# Designing a minibinder against an Htaa domain-containing protein

The target is an Htaa domain-containing protein from Promicromonosporaceae, possibly one domain of it.

Target sequence: MKRSLTIGTVAAAASLALAAPAGAAPQIIIDHWTEHLAYLADEDPEFCQDLGFPVWFELDASGTFRGTVRNGVFYGASTVHESGSYTNLENGKTYSFRTYGNDMDTDVTGLGDGLVEIDVHHTGVASLWSVDGKPVLTDAGRVTFTLVIDTKGTPDPEDDEEIGFEFHRFTGGSQTEGRDFCADLVEFIG

Starting binder sequence: MKFDIEKYLKKLLKDVEEGKDISKKSILKKMALLSQLKMMFVKSDPELFHIAQKIMRKYQKKLEKM

Predicted structure:
Amino acid sequence: MKRSLTIGTVAAAASLALAAPAGAAPQIIIDHWTEHLAYLADEDPEFCQDLGFPVWFELDASGTFRGTVRNGVFYGASTVHESGSYTNLENGKTYSFRTYGNDMDTDVTGLGDGLVEIDVHHTGVASLWSVDGKPVLTDAGRVTFTLVIDTKGTPDPEDDEEIGFEFHRFTGGSQTEGRDFCADLVEFIG
Amino acid sequence: MKFDIEKYLKKLLKDVEEGKDISKKSILKKMALLSQLKMMFVKSDPELFHIAQKIMRKYQKKLEKM
Repeated sequence: MKRSLTIGTVAAAASLALAAPAGAAPQIIIDHWTEHLAYLADEDPEFCQDLGFPVWFELDASGTFRGTVRNGVFYGASTVHESGSYTNLENGKTYSFRTYGNDMDTDVTGLGDGLVEIDVHHTGVASLWSVDGKPVLTDAGRVTFTLVIDTKGTPDPEDDEEIGFEFHRFTGGSQTEGRDFCADLVEFIG
Repeated sequence: MKFDIEKYLKKLLKDVEEGKDISKKSILKKMALLSQLKMMFVKSDPELFHIAQKIMRKYQKKLEKM
């Protein structure tokens, strides 16, 4: 069963983030993954239009996914580390980030009629942003929320549908709050 | 330059829900960007945070099939 899989997991392309079926005997699934991306970011038509300079994006990401089944209920948890950068190829200036995060399904409850309620703690959403190696902005905190998933009465997670979301709380600090990411690229590395 | 994050997220969600073709590379870069952007409005606009998380969950599901 994949219904309780990690929310907010990044770059898990090589991950075996496959969950065990609901109702199976106790089991543990552990997946360690790594990913590297490098590409010209301004080739993305949805990325920061009209920056005026080409941007090279690099990312190294790694993490661990753990799935645990208890009494037929699947609980997902993951950790993620990211290290990435945006480089202005005309001047060599770099806007880089490091992130450490943890997602955890802390409570999974059957509501009947194929519905499942999942409480999620998204902790350690810390991002340290640097310009040419000098820190400029930090985000850190914890987000809690609840999802309601309609499993359609099947064990197949592919037909799952999110039908509810309730935000609970963000606790922490976000220095990026209210900023414009593309304007920041121009300001910091333009 | 102004990045209209709400328009960006709503378009991505629509594209994903409509099953628009997308490469593995593009999914990975969009997920990395979404991971960073969601913190810029988590306090002021939890609904945009929700949309970003929903897109990421849908992309993760697509990656599992690739």

All structures and binding effects described here are predicted by computer, and none has been measured in a laboratory.

## Helix 2 and its surroundings

What happens when p.Lys43Asp reverses a charge near the end of the binder's helix 2?

Result: The edit is predicted to weaken binding greatly, so the starting design remains the baseline. Binder Lys43 rests against target Phe170, whereas the variant cannot be placed reliably on the target. That contact alone does not explain so large an effect.

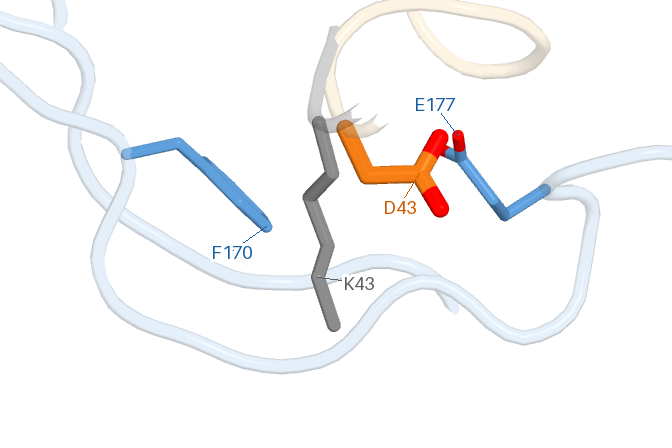
The p.Lys43Asp variant laid onto the earlier pose, with the old side chain gray, the new one orange, and target Phe170 and Glu177 blue. Only one of the repeated predictions is pictured each time, with dashes for its possible hydrogen bonds; the text goes by what most predictions agree on, which may be fewer bonds.

How does p.Ser35Arg + p.Met40Glu + p.Gln53Tyr, spanning helices 2 and 3, fare?

Result: It is predicted to improve binding and becomes the baseline. Binder Ser35 only grazes target Glu82, but the longer, positive arginine forms a salt bridge with it and reaches target Val80. Binder Tyr53 adds a hydrogen bond to target Asp103 and packs against His122 and Phe145. Glu40 keeps the backbone hydrogen bond to target Gly178 and adds a bond to Phe181's backbone. Any of these edits could contribute.

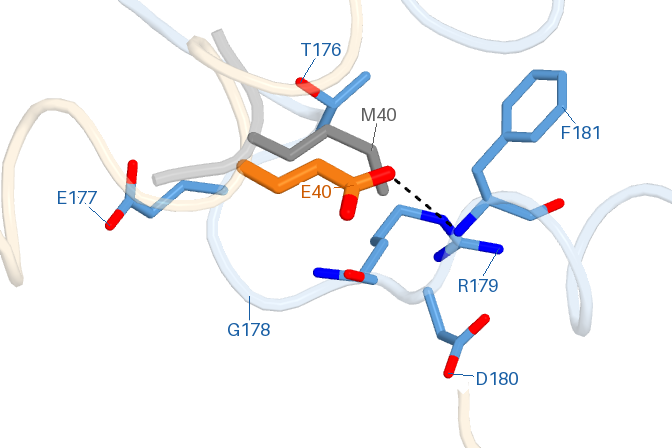
The p.Met40Glu edit beside target residues Thr176 through Phe181.

Does moving a side-chain branch with p.Leu28Ile, in helix 2, matter?

Result: The variant is predicted to bind more tightly and is carried forward. Binder Leu28 touches target Glu35 and Leu37, while isoleucine keeps Glu35 and trades Leu37 for Trp33. Its shape may suit that aromatic surface better, and binder Leu63 now meets the same tryptophan.

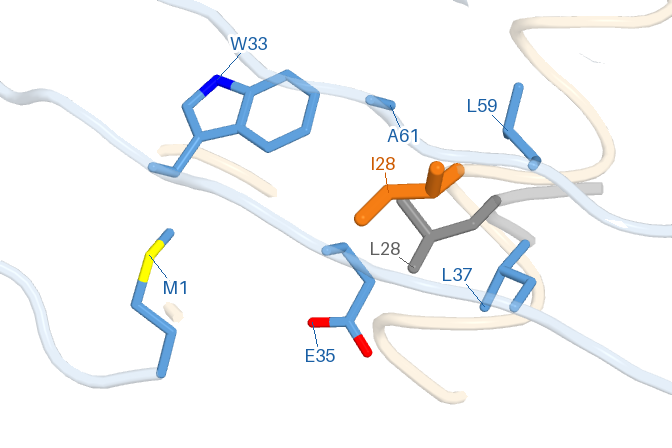
The p.Leu28Ile edit near target Trp33, Glu35 and Leu37.

## Polar side chains along the helices

What does p.Arg35Val + p.Arg57Ile + p.Lys61Tyr do on helices 2 and 3?

Result: It is predicted to impair binding severely and is dropped. Binder Arg35 loses its salt bridge to target Glu82, and binder Arg57 loses those to target Asp103 and Asp105. Ile57 and Tyr61 find target Leu16 and Pro157, respectively, and the pose shifts. Uncharged side chains are probably poor substitutes for arginines facing these acids.

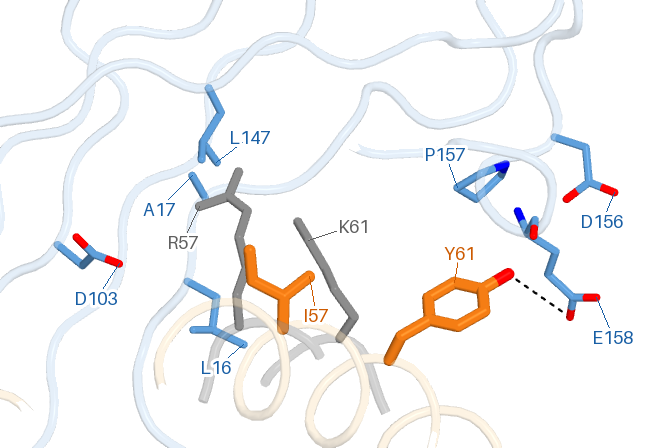
The p.Arg57Ile + p.Lys61Tyr edits with target Leu16, Asp103, Leu147 and Pro157.

How do the aromatic rings of p.Gln36Phe + p.Glu40Tyr + p.Val42Phe affect helix 2?

Result: This variant is expected to be a much weaker binder, and the baseline stands. Each ring finds partners on the target: Phe36 adds Tyr86 and Phe97, Tyr40 bonds to Tyr95 and Asp184, and Phe42 reaches His122 and Val143. However, the binder shifts, its bonds from these positions to target Glu177 and Gly178 disappear, and its Ile28 leaves target Trp33. The added bulk may displace the helix.

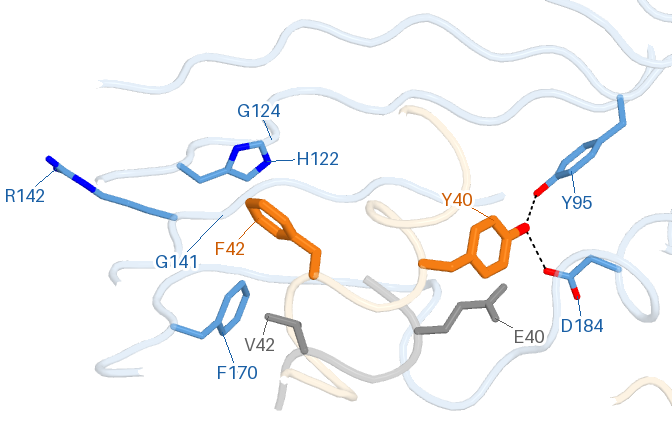
The p.Glu40Tyr + p.Val42Phe edits with target Tyr95, His122, Phe170 and Asp184.

What follows from p.Tyr8Phe + p.Lys11Glu + p.Met66Tyr, in helix 1 and at the C-terminus?

Result: The combination is predicted to be neutral and is not kept. Binder Phe8 lies against target Glu46 as tyrosine does, while Glu11 gives up lysine's salt bridge to that residue. Neither side chain at binder position 66 engages the target firmly. The salt bridge appears dispensable here.

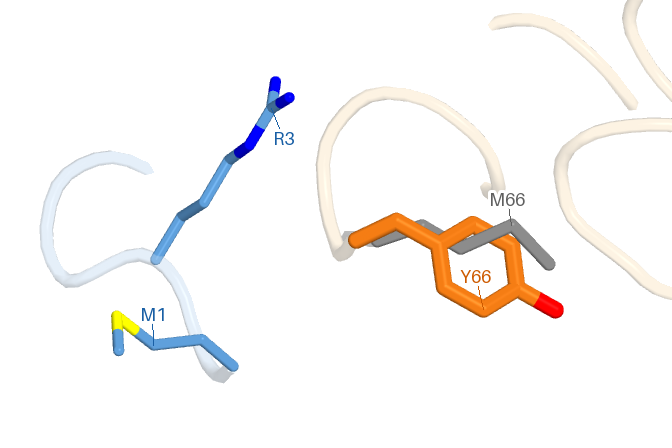
The p.Met66Tyr edit with target Met1 and Arg3.

## The end of helix 2

What is the effect of swapping one hydrophobic residue for another with p.Met39Ile?

Result: The edit is predicted to weaken binding sharply and is discarded. Binder Met39 contacts target Val125, Asp139 and Phe170, with a backbone hydrogen bond to Ser174. Isoleucine retains only Val125 and Asp139, and neighbouring binder Glu40 loses its bonds to target Gly178 and Phe181. Methionine's long, flexible chain may be what seats this part of the helix.

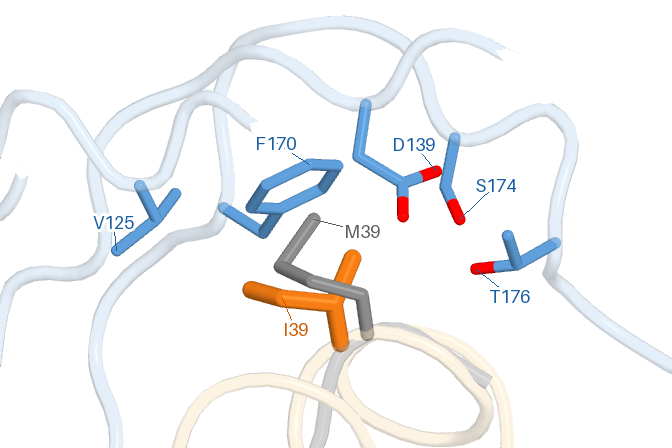
The p.Met39Ile edit among target Val125, Asp139, Phe170 and Ser174.

How does the binder respond to p.Glu40Gln + p.Val42Ala + p.Tyr53Leu, in helices 2 and 3?

Result: Predicted binding is about the same, so the baseline is unchanged. Binder Gln40 bonds to target Thr176 instead of Gly178 and Phe181, and Ala42 still touches target Phe170. Leu53 keeps target Phe145 but loses Asp103. The pose shifts, and new contacts, such as binder Lys25 with target Tyr39, may offset the losses.

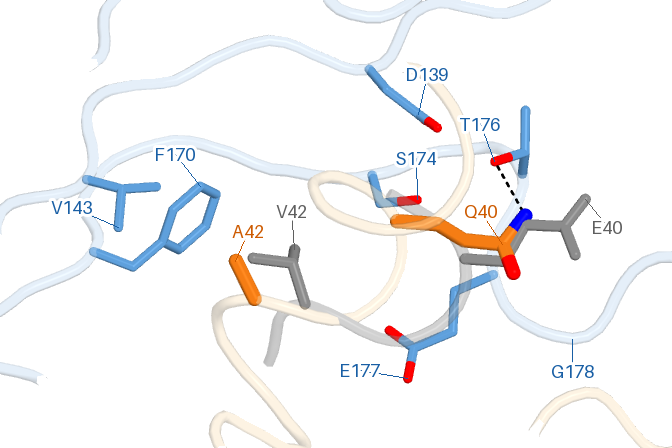
The p.Glu40Gln + p.Val42Ala edits with target Phe170, Thr176, Glu177 and Gly178.

And what of p.Glu40Met + p.Phe41Leu + p.Tyr53Gln, in the same helices?

Result: The variant is predicted to bind more weakly and is set aside. Binder Met40 keeps only target Thr176, and Gln53 keeps only target Phe145, so both positions lose their hydrogen bonds. Position 41 has little contact either way. A looser hold on the target's loop and the loss of the tyrosine are both plausible causes.

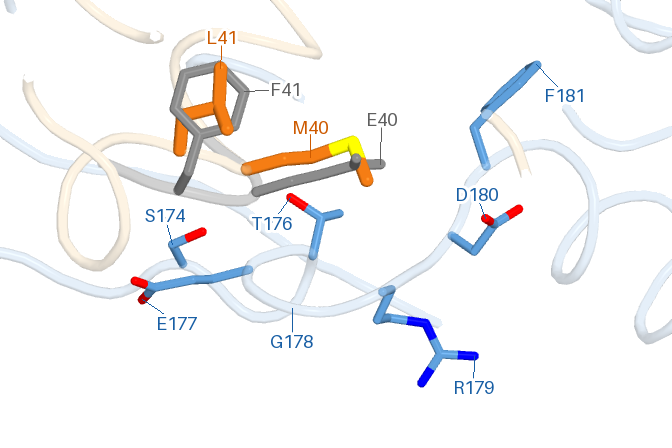
The p.Glu40Met + p.Phe41Leu edits beside target Thr176 through Phe181.

## The tail of helix 3 and the face of helix 2

What does p.Lys25Arg + p.Arg35Glu + p.Glu64Asp change across these helices?

Result: It is predicted to be strongly deleterious and is not adopted. In the baseline, binder Lys25 pairs with target Glu35, binder Arg35 pairs with target Glu82, and binder Glu64 touches target Phe65. The variant has no dependable pose to inspect. Repulsion between the new glutamate and target Glu82 is a reasonable suspect, since the other edits preserve charge.

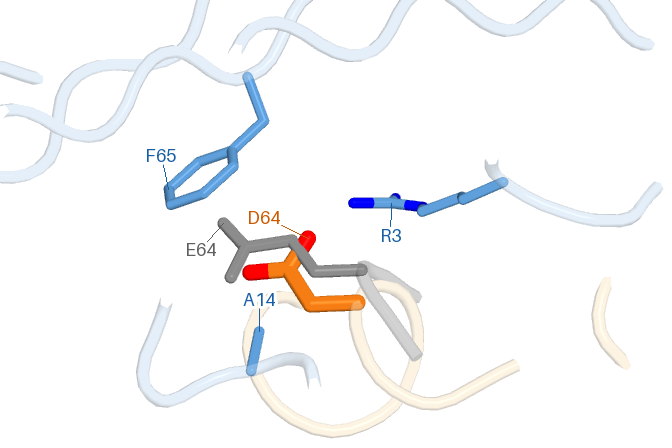
The p.Glu64Asp edit, with the variant laid onto the earlier pose, near target Arg3, Ala14 and Phe65.

How does p.Lys38His + p.Leu63Met + p.Glu64Pro, which puts a proline late in helix 3, perform?

Result: It is expected to bind about as well as the baseline, which stays. Binder His38 hydrogen-bonds to target His122, which lysine only touches, and Met63 retains target Trp33. Pro64 keeps target Phe65 and adds Ile29 and Asp31. Proline often disrupts helices, but may cost little so near the terminus.

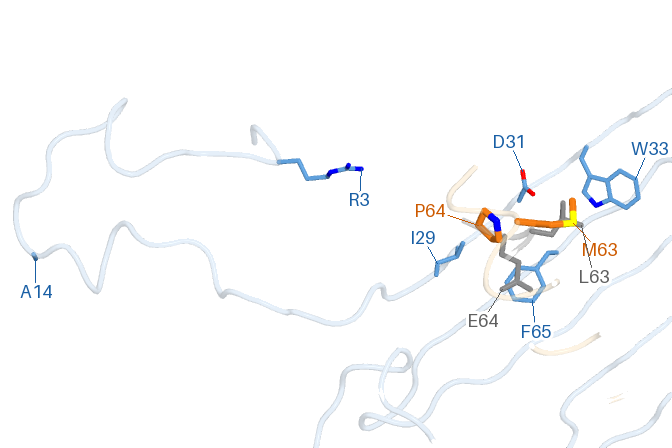
The p.Leu63Met + p.Glu64Pro edits with target Ile29, Asp31, Trp33 and Phe65.

What happens when p.Glu40Leu + p.Lys61Leu + p.Lys65Phe replaces charges near the ends of both helices?

Result: The edits are predicted to strengthen binding, giving a new baseline. Binder Lys61 hardly reaches target Pro157, whereas leucine settles against Phe74, Pro157 and Glu158. Binder Phe65 exchanges a salt bridge with target Glu158 for contact with Ile29, Val69 and Phe74. Leu40 preserves the backbone bond to target Gly178. Covering the hydrophobic patch around target Phe74 plausibly helps, though this variant alone cannot separate the edits.

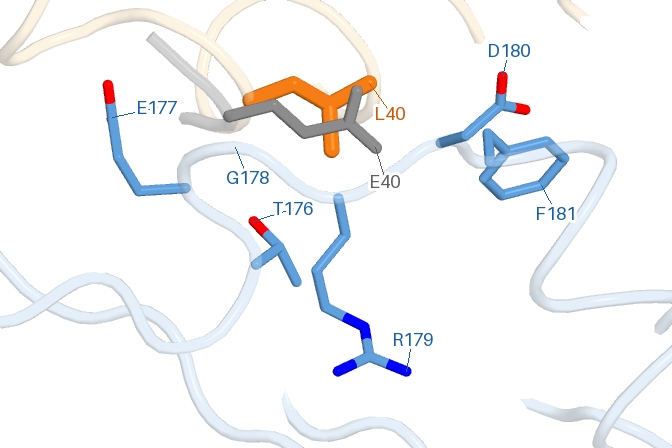
The p.Glu40Leu edit with target Thr176, Gly178, Arg179 and Phe181.

## The N-terminal loop and the junction of helices 2 and 3

Does p.Phe3Lys, in the binder's N-terminal loop, make a difference?

Result: The edit is predicted to be neutral and is not carried forward. Binder Phe3 touches target Cys182 and makes a backbone hydrogen bond to Asp180, while lysine has no lasting contact. These interactions seem to contribute little.

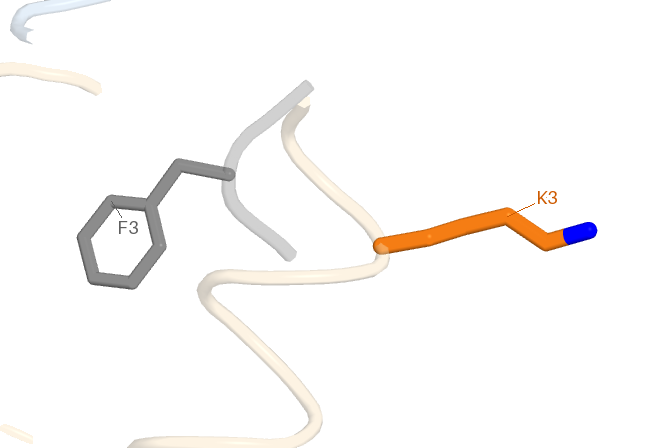
The p.Phe3Lys edit, with the old binder laid onto the new pose and no target residue close enough to draw.

What comes of p.Ala32Ser + p.Leu40Glu + p.Lys43Asp, all in helix 2?

Result: Predicted binding hardly changes, and the baseline holds. Binder Ser32 gains a hydrogen bond to target Glu82, and Glu40 regains one to target Phe181's backbone. Asp43 contacts target Phe170 and Glu177 just as lysine does. The large penalty for p.Lys43Asp in the starting design therefore seems to depend on the surrounding sequence.

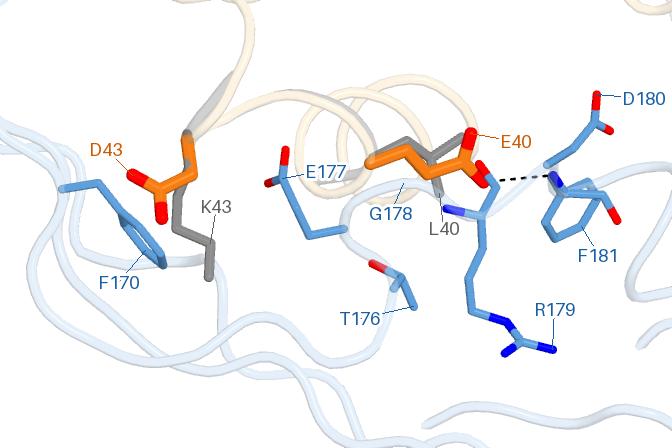
The p.Leu40Glu + p.Lys43Asp edits with target Phe170, Glu177, Gly178 and Phe181.

How does p.Met39Phe + p.Phe49Leu + p.Leu63Asn, in helices 2 and 3, compare?

Result: It is predicted to bind far more weakly and is rejected. Binder Phe39 keeps methionine's partners, and position 63 has little contact before or after. Leu49 retains target Val143 but trades His122 and Phe145 for Phe167, while binder Tyr53 loses target Asp103. Removing the ring at position 49 may unsettle helix 3, though a poor fit at 39 remains possible.

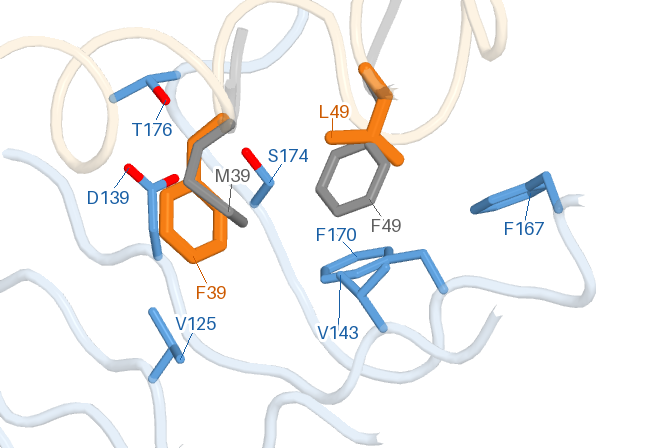
The p.Met39Phe + p.Phe49Leu edits with target Val125, Val143, Phe167 and Phe170.

What does p.Leu40Glu do on its own in helix 2?

Result: It is predicted to be neutral, so leucine stays. Both residues make the backbone bond to target Gly178, and glutamate's extra contacts with target Asp180 and Phe181 bring no clear benefit. This suggests that the earlier gain comes from p.Lys61Leu, p.Lys65Phe or both.

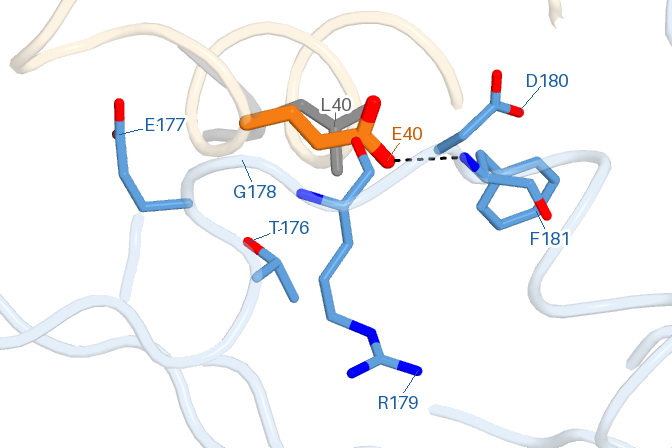
The p.Leu40Glu edit beside target Thr176 through Phe181.

## The whole interface

The best design carries p.Leu28Ile + p.Ser35Arg + p.Met40Leu + p.Gln53Tyr + p.Lys61Leu + p.Lys65Phe and is expected to be a much stronger binder than the starting one.

Final binder sequence: MKFDIEKYLKKLLKDVEEGKDISKKSIIKKMALLRQLKMLFVKSDPELFHIAYKIMRKYQLKLEFM

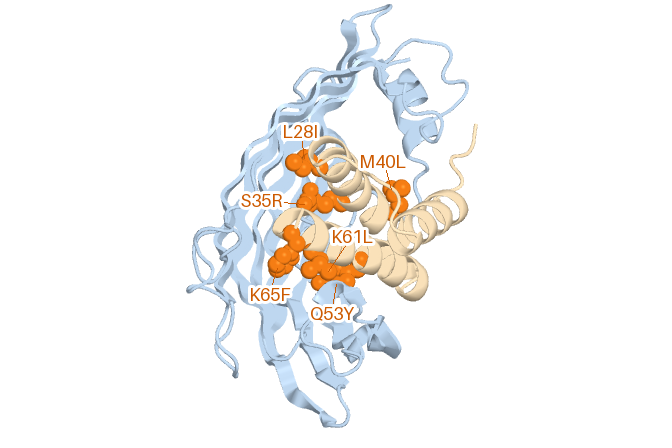
The final complex, with the target pale blue, the binder pale orange and side chains that differ from the start as orange spheres.

On the binder's helix 2, the predictions favor isoleucine at 28 beside target Trp33, and methionine at 39 against target Val125 and Phe170. Single edits support both choices.

Evidence from combined edits favors arginines at binder positions 35 and 57, facing target Glu82 and Asp105, respectively. It also points to aromatic residues at 49 and 53 near target His122 and Phe145, although one variant tolerates Leu53. At 61 and 65, the predictions prefer hydrophobic side chains covering target Phe74.

Binder position 40 accepts leucine or glutamate, both with a backbone bond to target Gly178, and the tested positions near the N-terminus are forgiving. The predictions argue against isoleucine at 39, combinations that remove Arg35, and crowding aromatic rings into 36, 40 and 42 together.